Side-chain swaps in a minibinder against a putative nickel-responsive regulator

A histidine in one of the target's β-strands offers its backbone for pairing, with a valine on either side of it. The target is a putative nickel-responsive regulator from the Asgard group, and the binder is an 82-residue minibinder. All structures and outcomes here are computed predictions, and none comes from an assay.

Target sequence: MVLKRFGVSIPEDLLKDFDRQVEERGYVGRSEALRDAMRLYISQYDWESGKKQVTASLNIVYSHKPKVMADLIKVQHSSEAHVISTVHVHISKTHCLEVITLRGSKEAILKLANTISGITGIEYSRLFTFSLPDDNNVHTHSH

Starting binder: GRKIKQEATVTIDGKKYQVDVDIDFYEKKGRIYVTADINGEEFHLEINKFTGEHSLYKKSKDPVISALIILVIAVAITAAAN

Backbone model:
Amino acid sequence: MVLKRFGVSIPEDLLKDFDRQVEERGYVGRSEALRDAMRLYISQYDWESGKKQVTASLNIVYSHKPKVMADLIKVQHSSEAHVISTVHVHISKTHCLEVITLRGSKEAILKLANTISGITGIEYSRLFTFSLPDDNNVHTHSH
Amino acid sequence: GRKIKQEATVTIDGKKYQVDVDIDFYEKKGRIYVTADINGEEFHLEINKFTGEHSLYKKSKDPVISALIILVIAVAITAAAN
């Protein structure tokens, strides 16, 4: 890994707030926190641009009912987004946690996520997006 | 740390895998430190609670384990948020 240095001018109040977050969030120092902030910014830009294939995970909690599960399968099958994997966990006798890993355009992923969140019996849904690693050795999921 | 034991079903290309996942984690200053035992293999993760970015010291080429690492991250963030 090759590290580069550069300088920035930061308003005093912003830097004070940033330093407080650096400490509260357990970063070793400003450089580590700034790298994380830059990765987040890049990921959000890729997502908002809509021009790239992106990887996301859709995390859902739902009632353990045959109809909910059947509706989930049906919606995933008809989706334009590619379902890379699903992980299913029984968190109780009545509820399931499912992690659906997706690849596709922003539009395809959002359409699937919105359709799933509207299924009767889905009690929680949260979409996490990832930037794709190019040539800098950074991955948002393990290999 | 806090311990979570789960039996997970992973589906990839229509094929199902049953895997036991043991998660031991603790939180310090907005970071979550995780030790996960997946299919007899131990993994160590450091997760930014707020962004979801993670560091994994040991990588795996097994797609089942890769999917379960994503589950571990989701569970750890959700559990830490109460």

Every swap is made in the binder, and target residues are marked as such. Each trial is compared with the working design, the best so far, which is replaced only when a variant beats it.

1. Does E53→R/L68→K strengthen or weaken the complex? It is predicted to weaken it. Binder E53 lies against target R39, and L68, in the binder's helix, grazes target V87. The swaps bring positive charge toward an arginine and a nonpolar surface, but the variant cannot be placed reliably, so neither can be singled out.

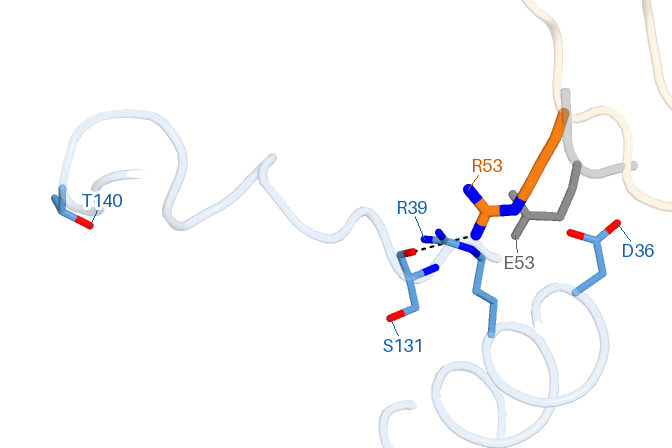
E53→R, with the old side chain in gray, the new one in orange, and target D36, R39, S131 and T140 in blue. Throughout, dashed lines are the polar contacts of just the one model drawn; the text counts only contacts that most of the models share.

2. Does V10→M/H54→A help or harm binding? It harms predicted binding badly. V10, in the binder's first strand, rests on target V87, while binder H54 only brushes target H139. No dependable binding mode remains. A long methionine may fit poorly between the paired strands, though the lost histidine could also matter.

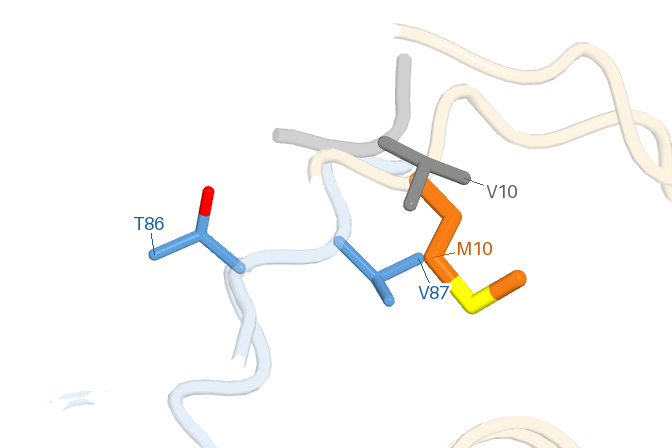
V10→M beside target T86 and V87.

3. Which way does V10→S/E53→K shift affinity? Downward, with a large predicted drop and an uncertain placement. Serine offers target V87 little nonpolar surface and favors strands less than valine does, which may explain the loss. Lysine replaces the glutamate beside target R39 at the same time, so the effects are mixed.

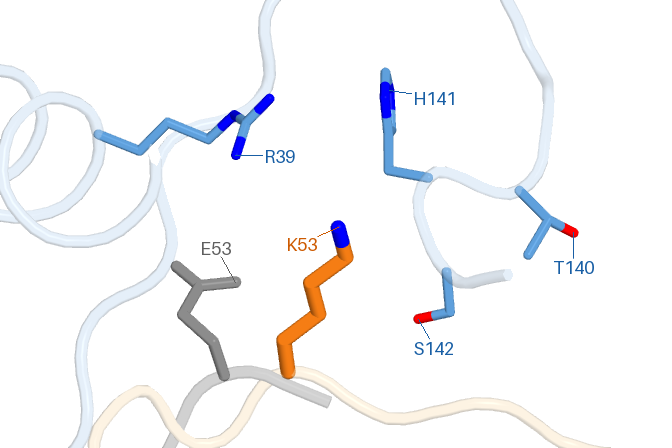
E53→K near target R39, T140, H141 and S142.

4. Is E7→Y/V75→A an upgrade or a downgrade? A predicted downgrade. Before and after, binder strand position 7 skims target H88 and V89, and helix position 75 skims target L97. Binder L71 even gains a contact with target V99, so the contacts do not explain the loss.

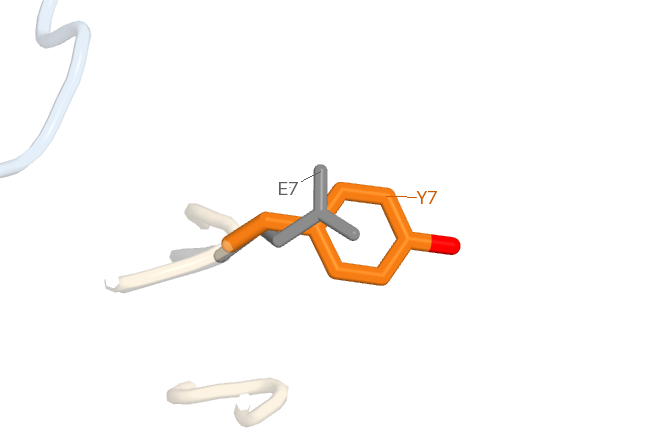
E7→Y, with no target residue near enough to draw.

5. Is K29→H/K59→S a good or a bad idea for binding? Neither, really; predicted binding holds about steady. Binder loop residue K29 forms a salt bridge with target E23, leans on target R25 and G26, and makes a backbone hydrogen bond to that glycine. Histidine keeps none of this, and binder position 59 stays peripheral. The binder shifts and its I70 meets target F130, which may compensate.

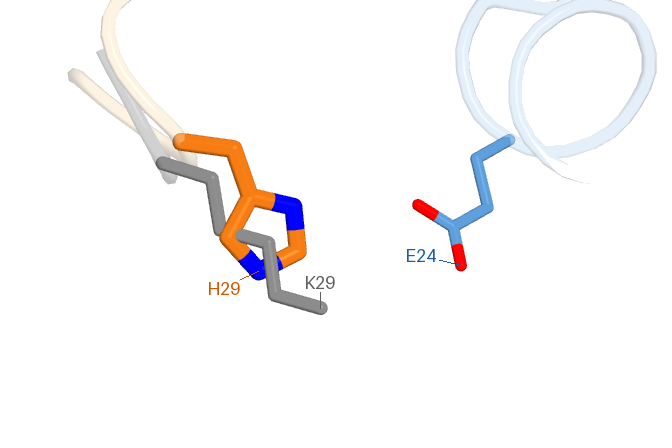
K29→H near target E24, with the old binder overlaid on the new pose.

6. If built, would L71→K beat the working design? Probably not; it is predicted to fall far short. L71 reaches from the binder's helix into a nonpolar patch formed by target V87, V89 and L97. With lysine, no convincing complex emerges, probably because burying a charge there costs too much.

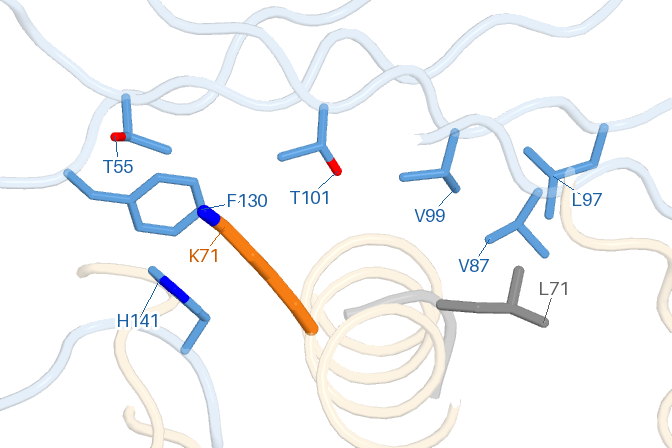
L71→K overlaid on the earlier pose, near target V87, L97, V99 and F130.

7. Does A67→I strengthen or weaken the complex? It weakens the modelled complex. A67, on the binder's helix, sits just within reach of target S85 and V87. Isoleucine leaves the docking uncertain, suggesting that there is too little room for a branched side chain, even a nonpolar one.

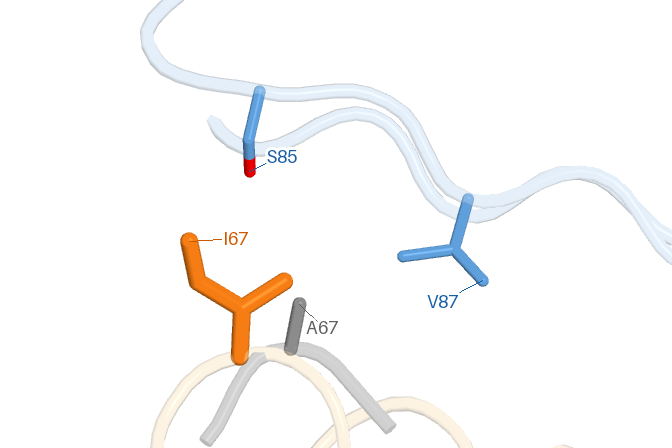
A67→I beside target S85 and V87.

8. Does I70→Q/L71→I help or harm binding? It is predicted to harm it. Binder position 70 stays lightly against target S57 and V99 but loses target T101. Isoleucine at 71 keeps target V87, V89 and L97 and adds V99. Glutamine's polarity or isoleucine's weaker preference for helices could be responsible, but the contacts do not settle it.

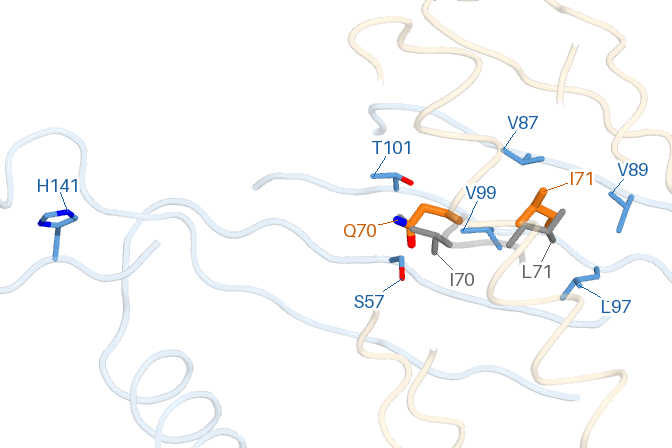
I70→Q/L71→I among target S57, V87, V89, L97, V99 and T101.

9. Which way does E53→K/L56→I move affinity? Neither way; it is predicted to stay about level. The binder shifts, its position 53 lets go of target R39, and position 56 has no lasting contact with either side chain. The glutamate thus looks dispensable, which points toward V10→S as the likelier cause in trial 3.

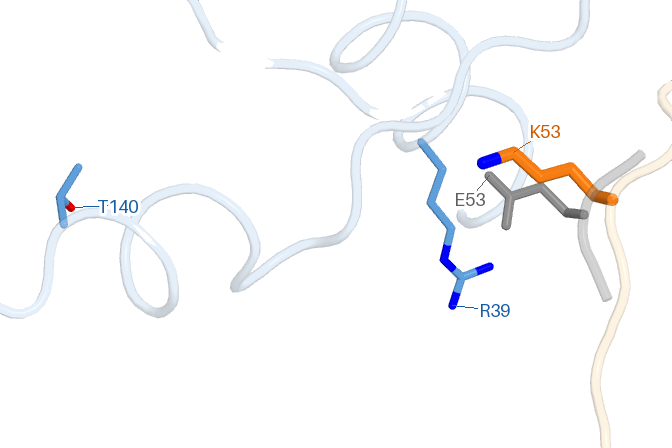
E53→K near target R39 and T140.

10. Is V75→T an upgrade or a downgrade? A predicted upgrade, and it joins the working design. Threonine keeps valine's branched shape but trades a methyl for a hydroxyl, which may suit the rim of the interface. Both only graze target L97, and binder K29 loses its backbone hydrogen bond to target G26, so the contacts leave the gain unexplained.

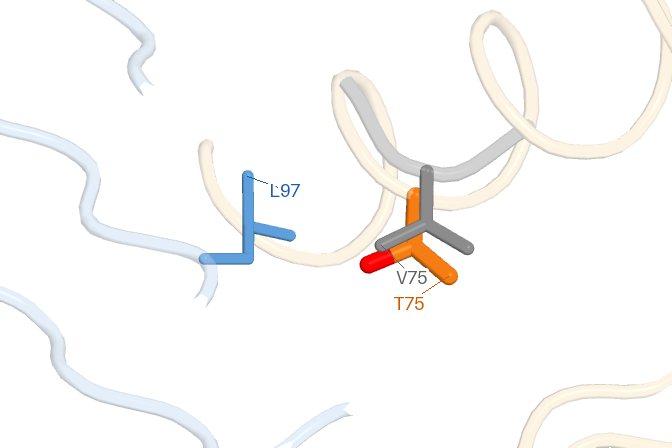
V75→T beside target L97.

11. Is N48→Y/L71→I a good or a bad idea? A bad one, with predicted binding falling sharply and no reliable docking. Binder strand residue N48 hydrogen bonds to target D36, a link that a bulky tyrosine probably cannot reproduce. L71→I kept its nonpolar contacts in trial 8, so suspicion leans toward the tyrosine, although both swaps may contribute.

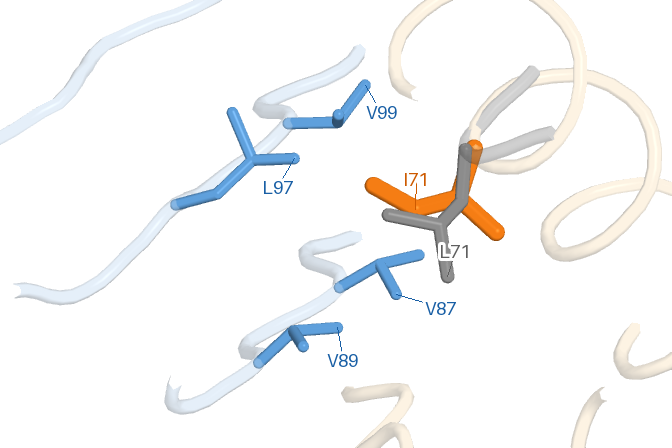
L71→I overlaid on the earlier pose, among target V87, V89, L97 and V99.

12. Would Q6→N/I69→P outdo the working design? Probably not; the prediction puts it far behind, with its placement unresolved. Binder Q6 lies on target V89, which the shorter asparagine may not reach. Binder I69 has no lasting target contact, but proline lacks a backbone NH and could kink the helix that carries L71.

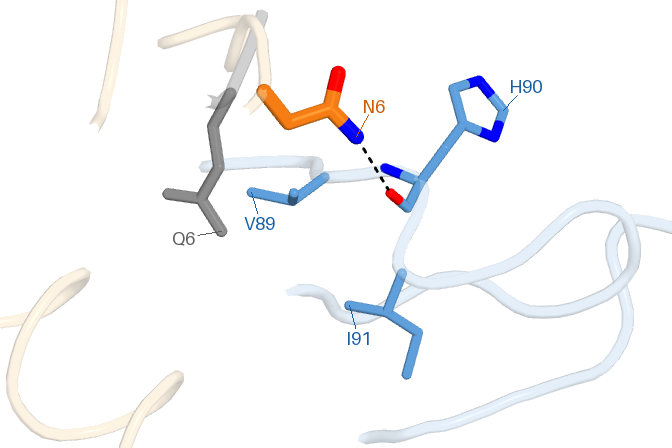
Q6→N near target V89, H90 and I91.

13. Does K58→T strengthen or weaken the complex? It is expected to weaken it. Neither side chain holds a stable target contact from this binder loop, yet the binder settles differently. The contacts offer no explanation.

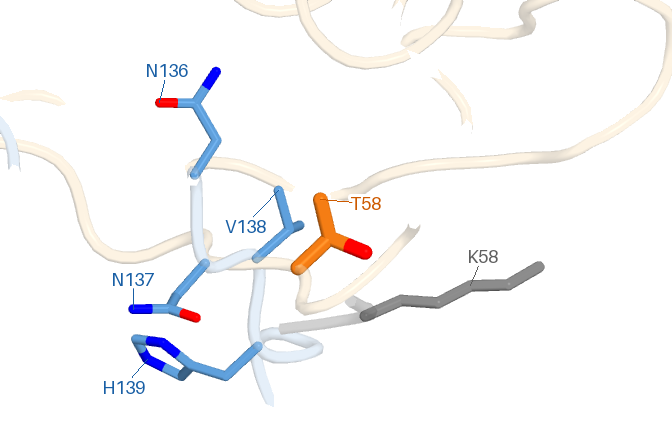
K58→T near target N136, N137, V138 and H139, with the old binder overlaid on the new pose.

14. Does V10→L/K61→L help or harm binding? It does great harm to computed binding, leaving no trustworthy arrangement. Binder V10 sits against target V87, whereas loop residue K61 has no regular partner on the target. Methionine, serine and leucine at position 10 have all accompanied large losses. That suggests a need for valine's compact, β-branched shape, although none is tested alone.

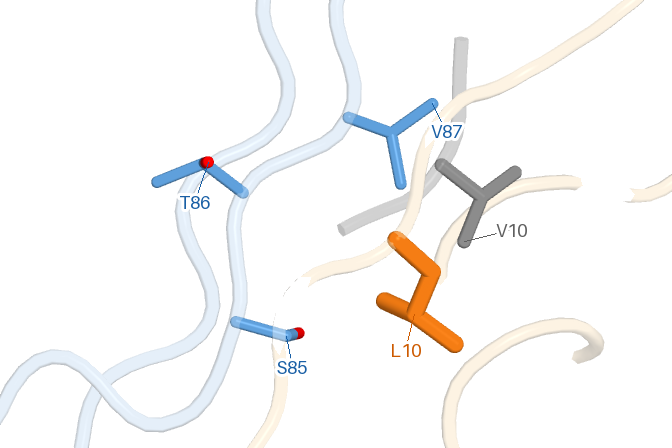
V10→L beside target S85, T86 and V87.

15. Which way does K29→G/I70→L shift affinity? Upward, by prediction, and both swaps are carried forward. Binder K29 rests on target G26, while glycine lightly meets target R25, G26 and Y27. Binder I70 presses on target V99 and L132, while leucine only brushes target V99 and T101. Lighter contacts do not explain a gain; glycine may ease the loop's turn, or leucine may steady the helix.

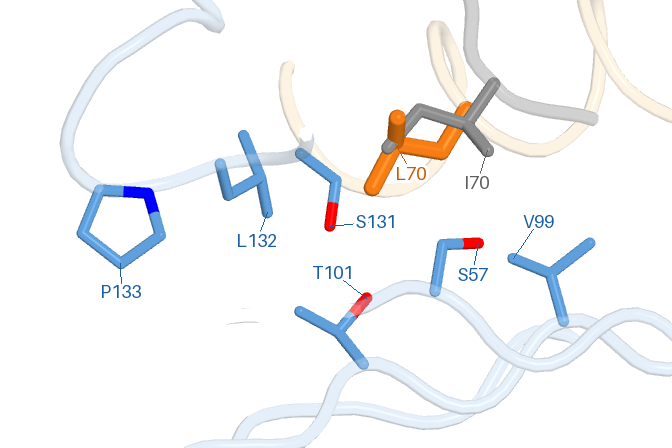
I70→L near target S57, V99, T101 and L132.

16. Is T9→M/T11→S an upgrade or a downgrade? Neither; it is a sideways move in predicted binding and is not kept. Binder positions 9 and 11 retain their backbone hydrogen bonds to target H88 and T86, and methionine also lies against that histidine. Strand pairing runs through the main chain, which probably explains the tolerance.

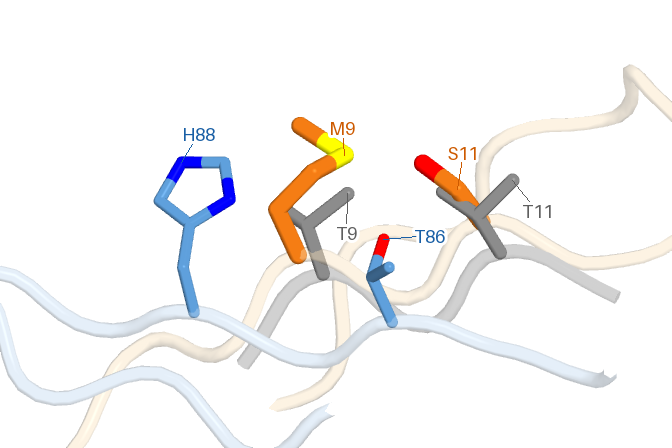
T9→M/T11→S opposite target T86 and H88.

17. Is A74→T a good or a bad idea? A bad one; modelled binding drops steeply. A74, on the binder's helix, fits against target N59. Threonine keeps that contact and also reaches target F128, but its branch may crowd a tight spot or strain the helix. An added contact need not mean a better fit.

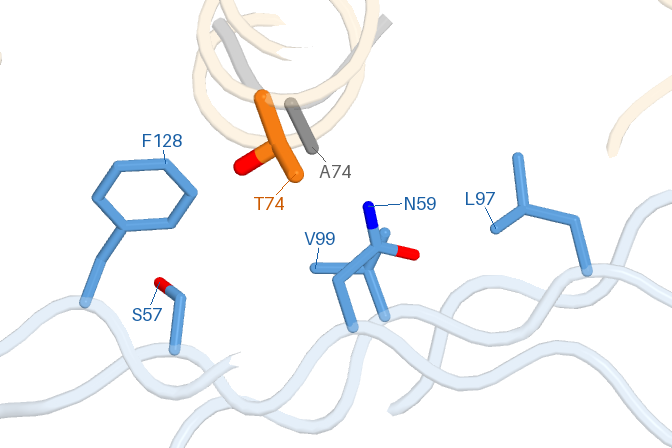
A74→T among target S57, N59, L97, V99 and F128.

18. If built, would Y57→D/T78→L beat the working design? Most likely yes, according to the prediction, and both swaps are kept. Binder loop position 57 has no lasting target contact before or after. On the binder's helix, T78 skims target Y124, whereas leucine lightly meets target V61 and I91. A nonpolar, helix-favoring side chain plausibly suits those neighbors, though its effect cannot be separated from the aspartate's.

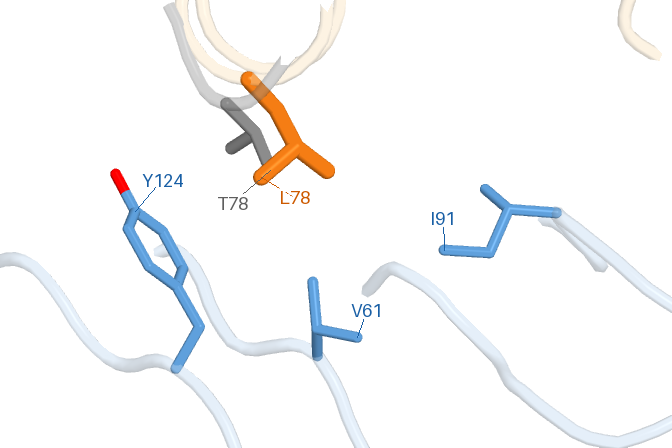
T78→L near target V61, I91 and Y124.

The best design overall is the one from trial 18, carrying K29→G/Y57→D/I70→L/V75→T/T78→L. It is predicted to bind far better than the start, and its interface is modelled with confidence.

Final binder: GRKIKQEATVTIDGKKYQVDVDIDFYEKGGRIYVTADINGEEFHLEINKFTGEHSLDKKSKDPVISALILLVIATAILAAAN

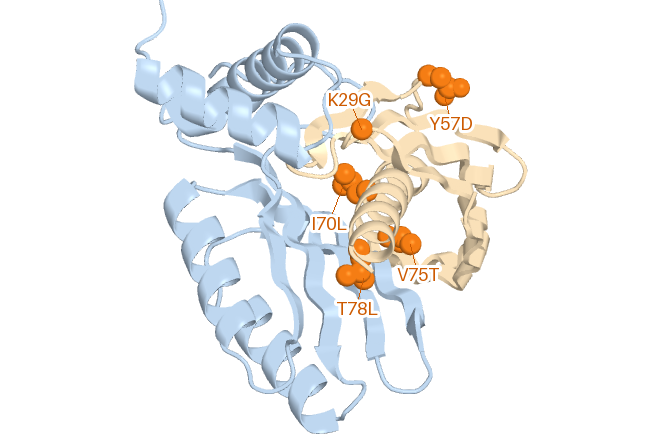
The whole final complex, with the target in pale blue, the binder in pale orange, and side chains that differ from the start as orange spheres.

What does this target want from a binder? The predictions favor a strand paired with target T86 and H88 through the backbone of binder positions 9 and 11, whose side chains have some freedom. Alongside them, binder Q6, V10 and I12 cover target V89, V87 and S85, with valine apparently preferred at 10.

They also favor an unbroken binder helix, with leucine at 71 on target V87, V89 and L97, and small alanines at 67 and 74. Threonine is preferred to valine at 75. In the final model, binder L70 and I77 rest on target L132 and F128. Leucines at binder positions 70 and 78, glycine at 29 and aspartate at 57 are supported only as parts of paired swaps.

Toward the target's helices, the favored design keeps a short polar side chain at binder N48, hydrogen bonded to target Y27 and D36, and a salt bridge from binder R31 to that aspartate. The predictions argue against charge in the nonpolar patch and extra bulk at binder positions 67 and 74. Less directly, they also argue against replacing binder V10, putting a large ring at 48, or placing proline in the helix.